Substitutions in a minibinder for an M20/M25/M40 family metallo-hydrolase

The starting design is a 92-residue minibinder that lays its first helix along the target's helices and its strands against the target's strands. The target is an M20/M25/M40 family metallo-hydrolase from the Terrabacteria group, possibly a single domain of it. All structures and binding effects here are computed, not measured.

Target sequence: MTLDELYCDLHSHPELSFEETRTAAIAAEELRAAGFGVIEGIGTTRVVGVLRNGSGPTVLLRADMDALPVVEATGLAYASTTSGVMHACGHDVHVACLIGATRELAATRAEWSGTVVAVFQPAEEV

Starting binder: GRIERLARDFVREFVLRLFRGRPPPPDPNVVVITPEDVPPASDDDEVVEFVVDGVRYRLRRFRDPNDPSRYYTVLSILDSSRPVYAVDPNLV

Predicted starting complex, target first:
């Protein structure tokens, strides 16, 4: 699945704050596939991945997962299939981009040293 | 596709610089929170601790002292003095 396809999938299945179970499961699966150590369900729906790649600093990267109680009227082919819920703040793009960043970092370990921590954060909109 | 290009550029132009000790270019949609910029702990902070591969971490979500409608997330490594840089896409 390309990241553009992933974005469309996330956009068409938006989830409200603390209900982001589908997005969290996708994020966890992608992090594990990239070789991260993963913890799911921290607090609520939060997913954390850690990739250690030698000595050096730690960099935290974050994406919020939640959508808004907004009726989508965009007419897009991948418009929300969840009545009254839409990613109107672009968190679907942020999630897809963070997944992409974790893939790139995992594929380029020879180019950096340190630790990356990726956090998929619930409930930013509350 | 487009998102793959965005992700690759974000890593190469921004994230790798942090690992290499170089300042990233300014980005109005992204702010780096350095350890020195983290405000003192508050009772209102959301704090979560976890362990991965024997290493203990603490995530702290706190309110922007200059904009109470915004929150930041930072990470501490409980048994390390190594710097942690938090990249927050919501700060601009």
């Amino acid at each position: 699945m390309t990241l553009d396809e992933l974005y469309c999938d996330l956009h068409s299945h938006p989830e409200l704050s603390f209900e982001e179970t589908r997005t969290a499961a996708i994020a966890a699966e992608e992090l594990r596939a990239a070789g991260f150590g993963v913890i799911e369900g921290i607090g609520t729906t939060r997913v954390v991945g850690v990739l250690r790649n030698g000595s050096g600093p730690t960099v935290l990267l974050r994406a919020d997962m939640d959508a808004l109680p907004v009726v989508e009227a965009t007419g897009l082919a991948y418009a929300s299939t969840t009545s009254g819920v839409m990613h109107a703040c672009g968190h679907d793009v942020h999630v897809a981009c963070l997944i992409g960043a974790t893939r790139e970092l995992a594929a380029t370990r020879a180019e950096w040293s340190g630790t990356v921590v990726a956090v998929f954060q619930p409930a930013e909109e509350v | 596709g487009r998102i793959e290009r965005l992700a690759r550029d974000f890593v190469r132009e921004f994230v790798l610089r942090l690992f290499r000790g170089r300042p990233p270019p300014p980005d109005p949609n992204v702010v780096v929170i350095t350890p020195e910029d983290v405000p003192p702990a508050s009772d209102d902070d959301e704090v979560v601790e976890f362990v991965v591969d024997g290493v203990r971490y603490r995530l702290r979500r706190f309110r922007d002292p200059n904009d109470p409608s915004r929150y930041y997330t930072v990470l501490s490594i409980l048994d390390s003095s190594r710097p942690v840089y938090a990249v927050d896409p919501n700060l601009v």

The binder's helix runs from Ile3, near target Asp4, to Phe19, against target Val59 and Trp112. Its second strand covers target Ile39, Ile42 and Val48, with salt bridges to target Arg46 and Arg52 on either side. Binder residues 83 to 87 form backbone hydrogen bonds with target Thr58 and Leu60.

Each step alters the binder and is compared with the reference, the best design so far.

1. True or false: Phe50Trp with Tyr85Leu weakens binding. Prediction: True, so both are dropped. Trp50 covers the same target Ile39, Ile42 and Val48 as phenylalanine, but binder Val52 and Tyr57 lose touch with target Val50, perhaps displaced by the larger ring. Leu85 keeps its backbone bonds but no longer rests on target Pro57.

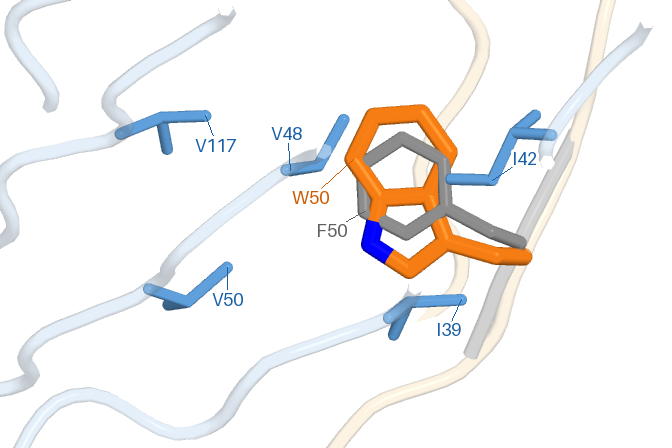
Phe50Trp beside target Ile39, Ile42 and Val48, with the old side chain gray, the new one orange and target residues blue. Here and below, any dashes link polar atoms that lie close in one sampled model; the description keeps to bonds found in a majority of the models.

2. How would you categorise Arg12Gln with Phe50Thr: affinity-enhancing, reducing or neutral? Prediction: Strongly affinity-reducing, and the reference stays. Neutral Gln12 gives up the helix's salt bridge to target Glu104. Thr50 reaches only target Ile39, and is probably too small and polar to cover the greasy patch. Either change could be responsible.

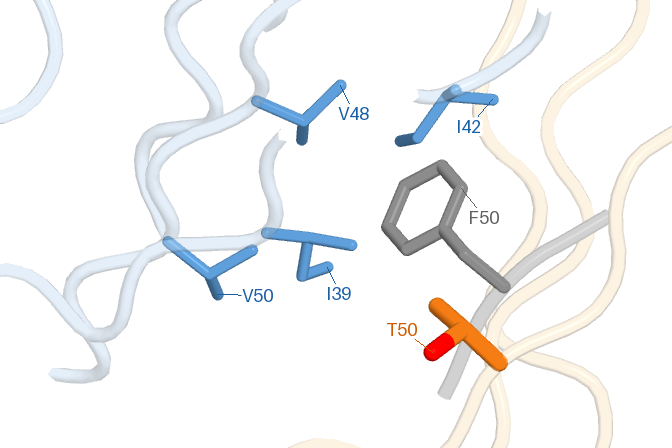
Phe50Thr with target Ile39, Ile42, Val48 and Val50.

3. Suppose Phe50Tyr and Tyr57Phe were introduced. What would happen to binding? Prediction: It would probably weaken, so neither is kept. The pair moves a hydroxyl between neighbouring strands. Phe57 adds target Val48 and Val117 to its contact with target Val50, while Tyr50 loses target Val48. A polar tip may suit this nonpolar surface poorly.

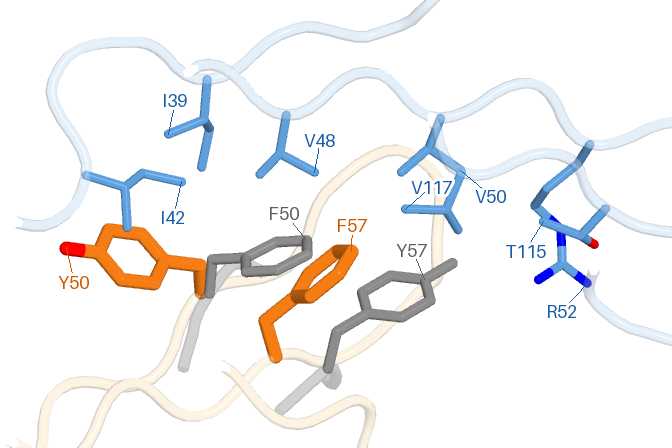
Phe50Tyr and Tyr57Phe among target Ile39, Ile42, Val48, Val50 and Val117.

4. Is binding diminished in the Val48Asp, Asp88Glu variant? Prediction: Yes, and the reference stands. On the second strand, Asp48 gains a salt bridge to target Arg46, and on the last, Glu88 retains the one to target Arg62. However, Asp48 still lies against target Ile42, where shielding a charge from water may cost more than the bridge returns.

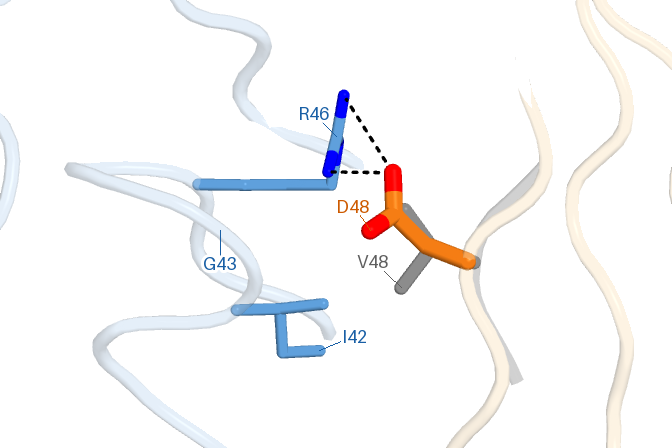
Val48Asp near target Ile42 and Arg46.

5. True or false: Asp53Ala with Pro83Ala makes a weaker binder. Prediction: True, and the pair is set aside. Both sit in loops. Ala53 trades a salt bridge with target Arg52 for a backbone hydrogen bond. Ala83 loses the backbone pairing with target Thr58, which proline's rigidity may have helped to hold.

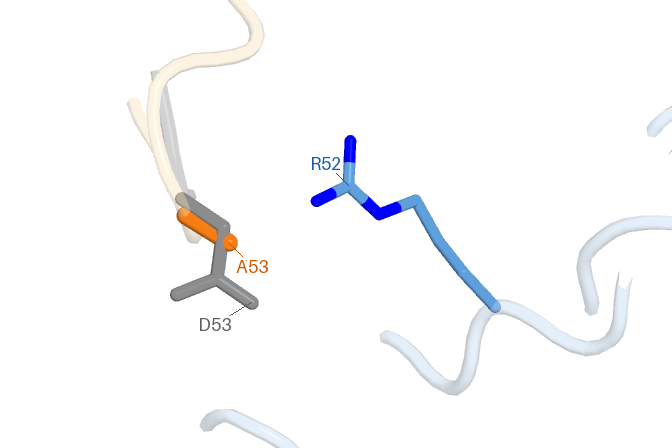
Asp53Ala next to target Arg52.

6. Is Pro83Arg alone affinity-enhancing, reducing or neutral? Prediction: Affinity-reducing, so proline stays. The backbone bond to target Thr58 survives, and binder Thr73 even gains contact with target Leu60. The contacts do not explain the decline, though a more flexible loop would fit both replacements of this proline.

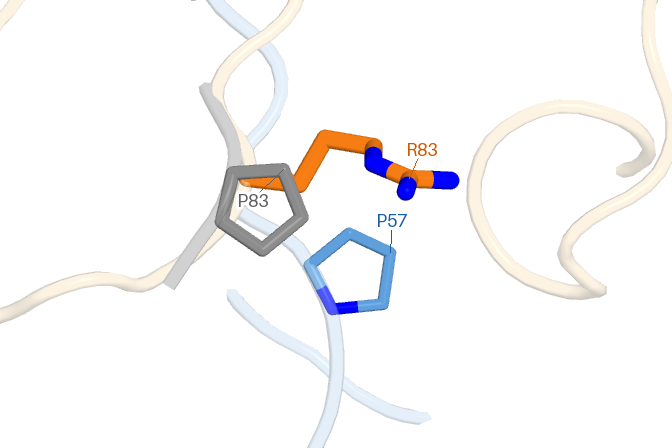
Pro83Arg near target Pro57.

7. What would happen to binding if the helix carried Ala7Met and Phe19Trp? Prediction: Probably little change, which leaves the reference in place. Met7 extends alanine's contact with target Gly100 to Cys97 and Ala101. Trp19 keeps target Trp112 and adds Ser113, but leaves the rest of phenylalanine's site, including target Val59 and Val116. The effects may cancel, or both may be small.

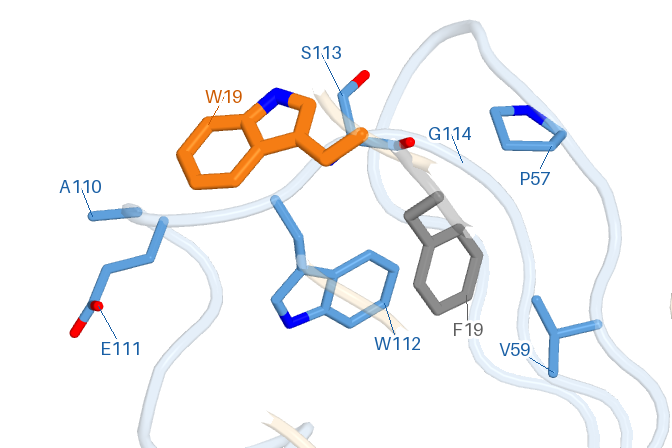
Phe19Trp with target Pro57, Val59, Trp112 and Ser113.

8. Do Ile3Arg and Leu59Tyr together diminish binding? Prediction: Yes, and both are discarded. Arg3 forms a salt bridge with target Asp4, and Tyr59, on the third strand, adds a hydrogen bond to target Gln121. These polar gains may not repay the loss of isoleucine's nonpolar contact with target Ala96 and Cys97.

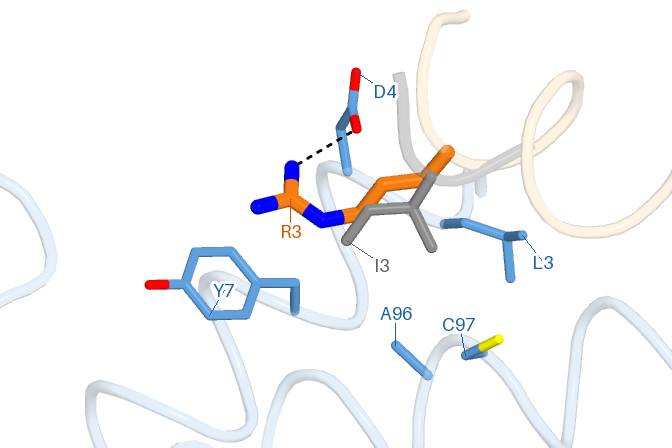
Ile3Arg among target Leu3, Asp4, Tyr7, Ala96 and Cys97.

9. True or false: Arg2Leu with Val84Lys weakens binding. Prediction: True, and the reference is unchanged. At the start of the helix, Leu2 keeps the bond to target Asp4, which needs only the backbone. Lys84 loses valine's hold on target Thr58, and the adjacent binder residues 85 and 86 lose contacts with target Leu60, suggesting a loosened loop.

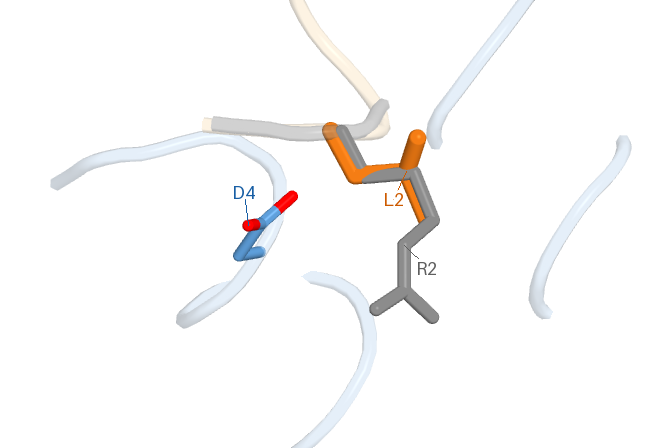
Arg2Leu beside target Asp4.

10. Which category fits Arg2Leu with Val84Arg: enhancing, reducing or neutral? Prediction: Affinity-reducing, so this pair also goes. Like lysine, Arg84 finds no lasting partner, and binder Ala86 again parts from target Leu60. A long, positive side chain may be a poor substitute for valine here, but Arg2Leu is in both variants and could be the cause.

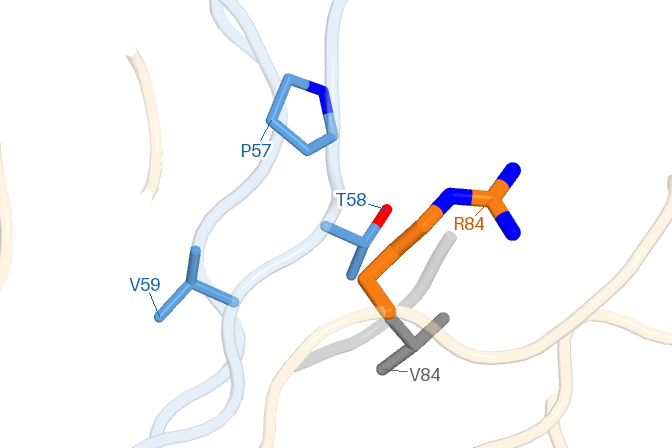
Val84Arg with target Pro57, Thr58 and Val59.

11. Suppose the binder took Asp53Asn and Ala86Met. How would binding respond? Prediction: It would probably weaken, so neither is adopted. Met86 touches target Leu60 just as alanine does. Asn53 has aspartate's shape without its charge and lets go of target Arg52. Together with step 5, this hints that the salt bridge matters.

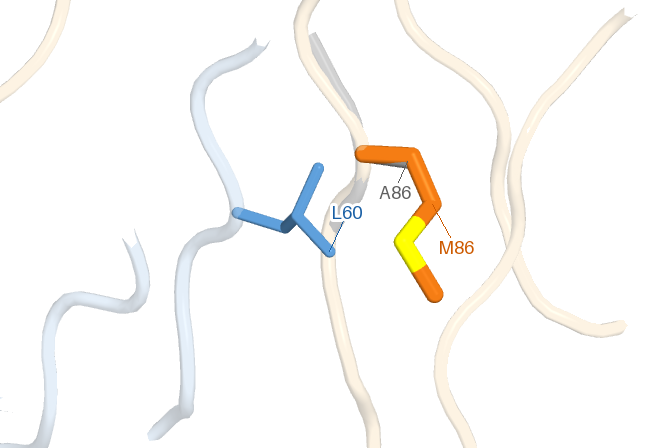
Ala86Met against target Leu60.

12. Is binding diminished in the Val52Asp variant? Prediction: No, it is enhanced, and this becomes the reference. At the end of the second strand, Asp52 gives up target Gly37 but keeps target Ile39, Val50 and the backbone bond to target Arg52. It adds a salt bridge to that arginine, which binder Tyr57 now hydrogen-bonds too. This polar network probably explains the gain.

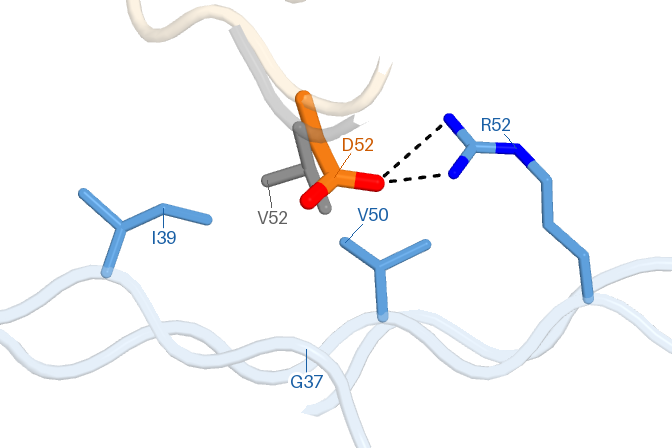
Val52Asp with target Gly37, Ile39, Val50 and Arg52.

13. True or false: Phe19Leu with Pro89Leu makes a weaker binder. Prediction: False, it makes a stronger one, and both carry forward. Leu19 touches less than phenylalanine, keeping target Val59, Trp112 and Val116. On the last strand, position 89 moves from target Arg62 to Cys97. Replacing proline also frees a backbone NH, which may help strand pairing.

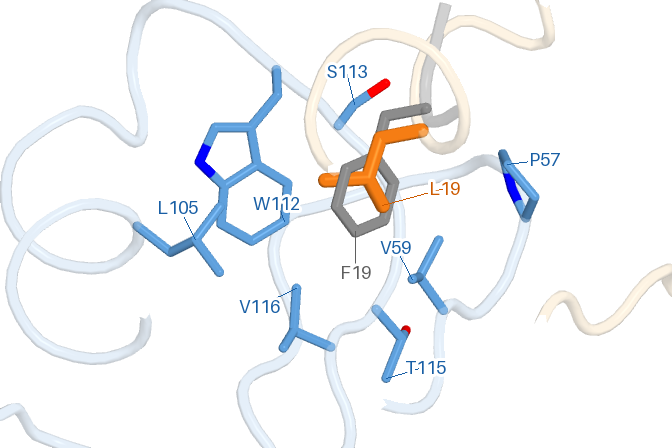
Phe19Leu with target Val59, Trp112 and Val116.

14. Would you class Ile3Leu with Val74Ile as enhancing, reducing or neutral? Prediction: Affinity-reducing, so the step 13 reference holds. Position 74, on the fourth strand, only grazes target Leu60 either way. Binder Leu3 keeps target Leu3 and Tyr7 but loses Asp4, Ala96 and Cys97, suggesting that isoleucine's shape counts as well as its hydrophobicity.

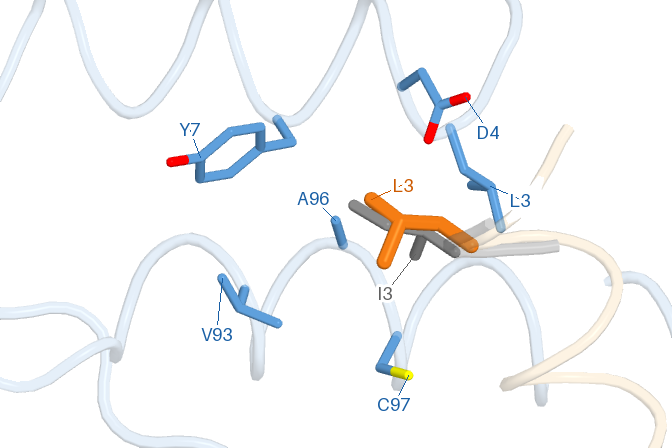
Ile3Leu among target Leu3, Asp4, Tyr7, Ala96 and Cys97.

15. Suppose Tyr72Leu and Val87Asn were introduced. What would binding do? Prediction: It would likely improve, giving a new reference. Position 72, on the fourth strand, makes no lasting target contact before or after. Asn87 pairs its backbone with target Thr58 as well as Leu60, so the last strand may sit better, though neither substitution is tested alone. Binder Arg12 loses its salt bridge to target Glu104, which therefore seems dispensable.

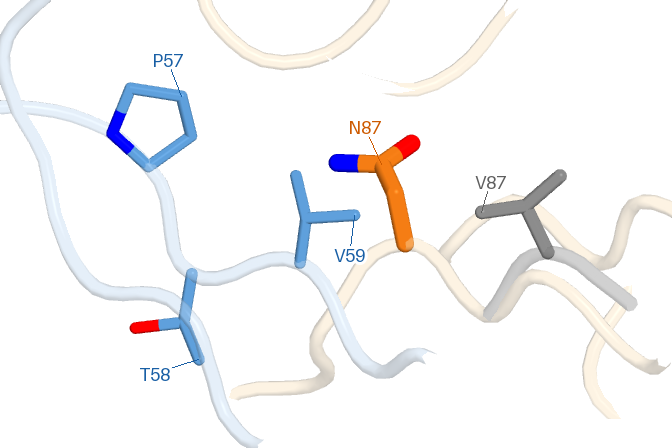
Val87Asn near target Pro57, Thr58 and Val59, with the old binder laid onto the new pose.

16. Is binding diminished by Glu46Lys with Glu49Leu? Prediction: Yes, greatly, and both are dropped. On the second strand, position 49 only brushes target Ile42 in either form. Lys46 loses the salt bridge to target Arg46 and puts a like charge in its place, the likelier cause of the decline.

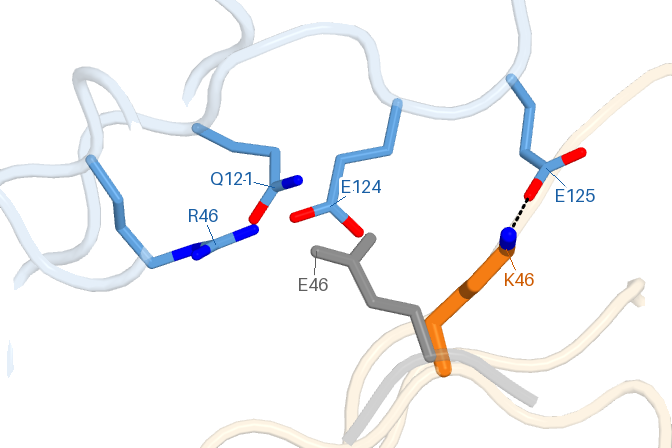
Glu46Lys with target Arg46, Gln121, Glu124 and Glu125.

17. True or false: Leu19Phe weakens binding. Prediction: True, by a large margin, so leucine stays. Phenylalanine regains its broad contact with target Pro57 and residues 114 to 116, while binder Ile77 and Ala86 lose target Thr58. The ring may interfere with how the strands now sit, though the contacts do not settle this. The reversal suggests that Phe19Leu contributed in step 13.

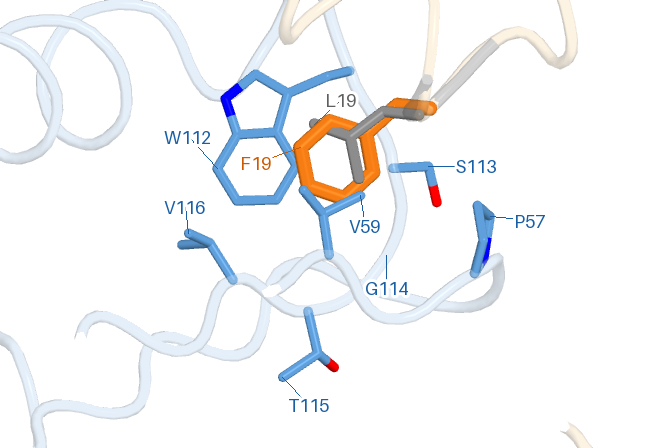
Leu19Phe with target Pro57, Val59, Trp112 and Val116.

The best design overall comes from step 15 and carries Phe19Leu, Val52Asp, Tyr72Leu, Val87Asn and Pro89Leu. It is predicted to bind far better than the start, with a confidently modelled interface.

Final binder: GRIERLARDFVREFVLRLLRGRPPPPDPNVVVITPEDVPPASDDDEVVEFVDDGVRYRLRRFRDPNDPSRYLTVLSILDSSRPVYANDLNLV

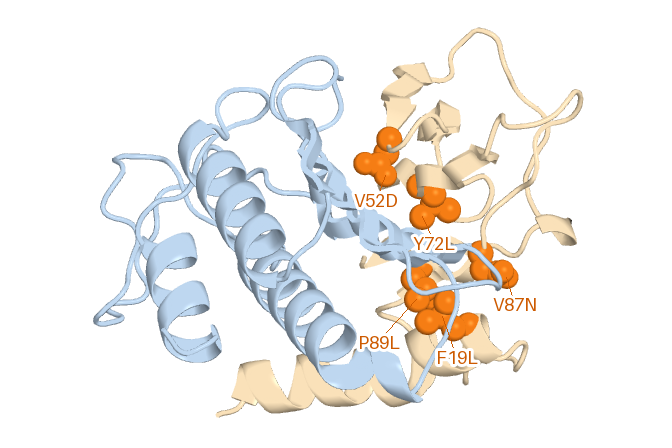
The final complex, with the target pale blue, the binder pale orange and side chains that differ from the start as orange spheres.

What does this target want from a binder? The predictions favor a nonpolar helix face, with Ile3 against target Tyr7 and Ala96, and Leu19 against target Val59 and Trp112. They favor Phe50 over target Ile39, Ile42 and Val48, flanked by acids: Glu46 for target Arg46, and Asp52 and Asp53 for target Arg52. They also favor Pro83 in the loop and a last strand whose Asn87, Leu89 and Leu91 pair through the backbone with target Thr58, Leu60 and Arg62.

The predictions disfavor phenylalanine at 19 in the final design and, less certainly, a positive charge at binder 3, 46 or 84, an acid at 48, loss of the acid at 53, or replacement of Phe50. Only Asp52, Leu19 and Pro83 have support from single substitutions. Extra contacts or salt bridges alone do not reliably improve predicted binding.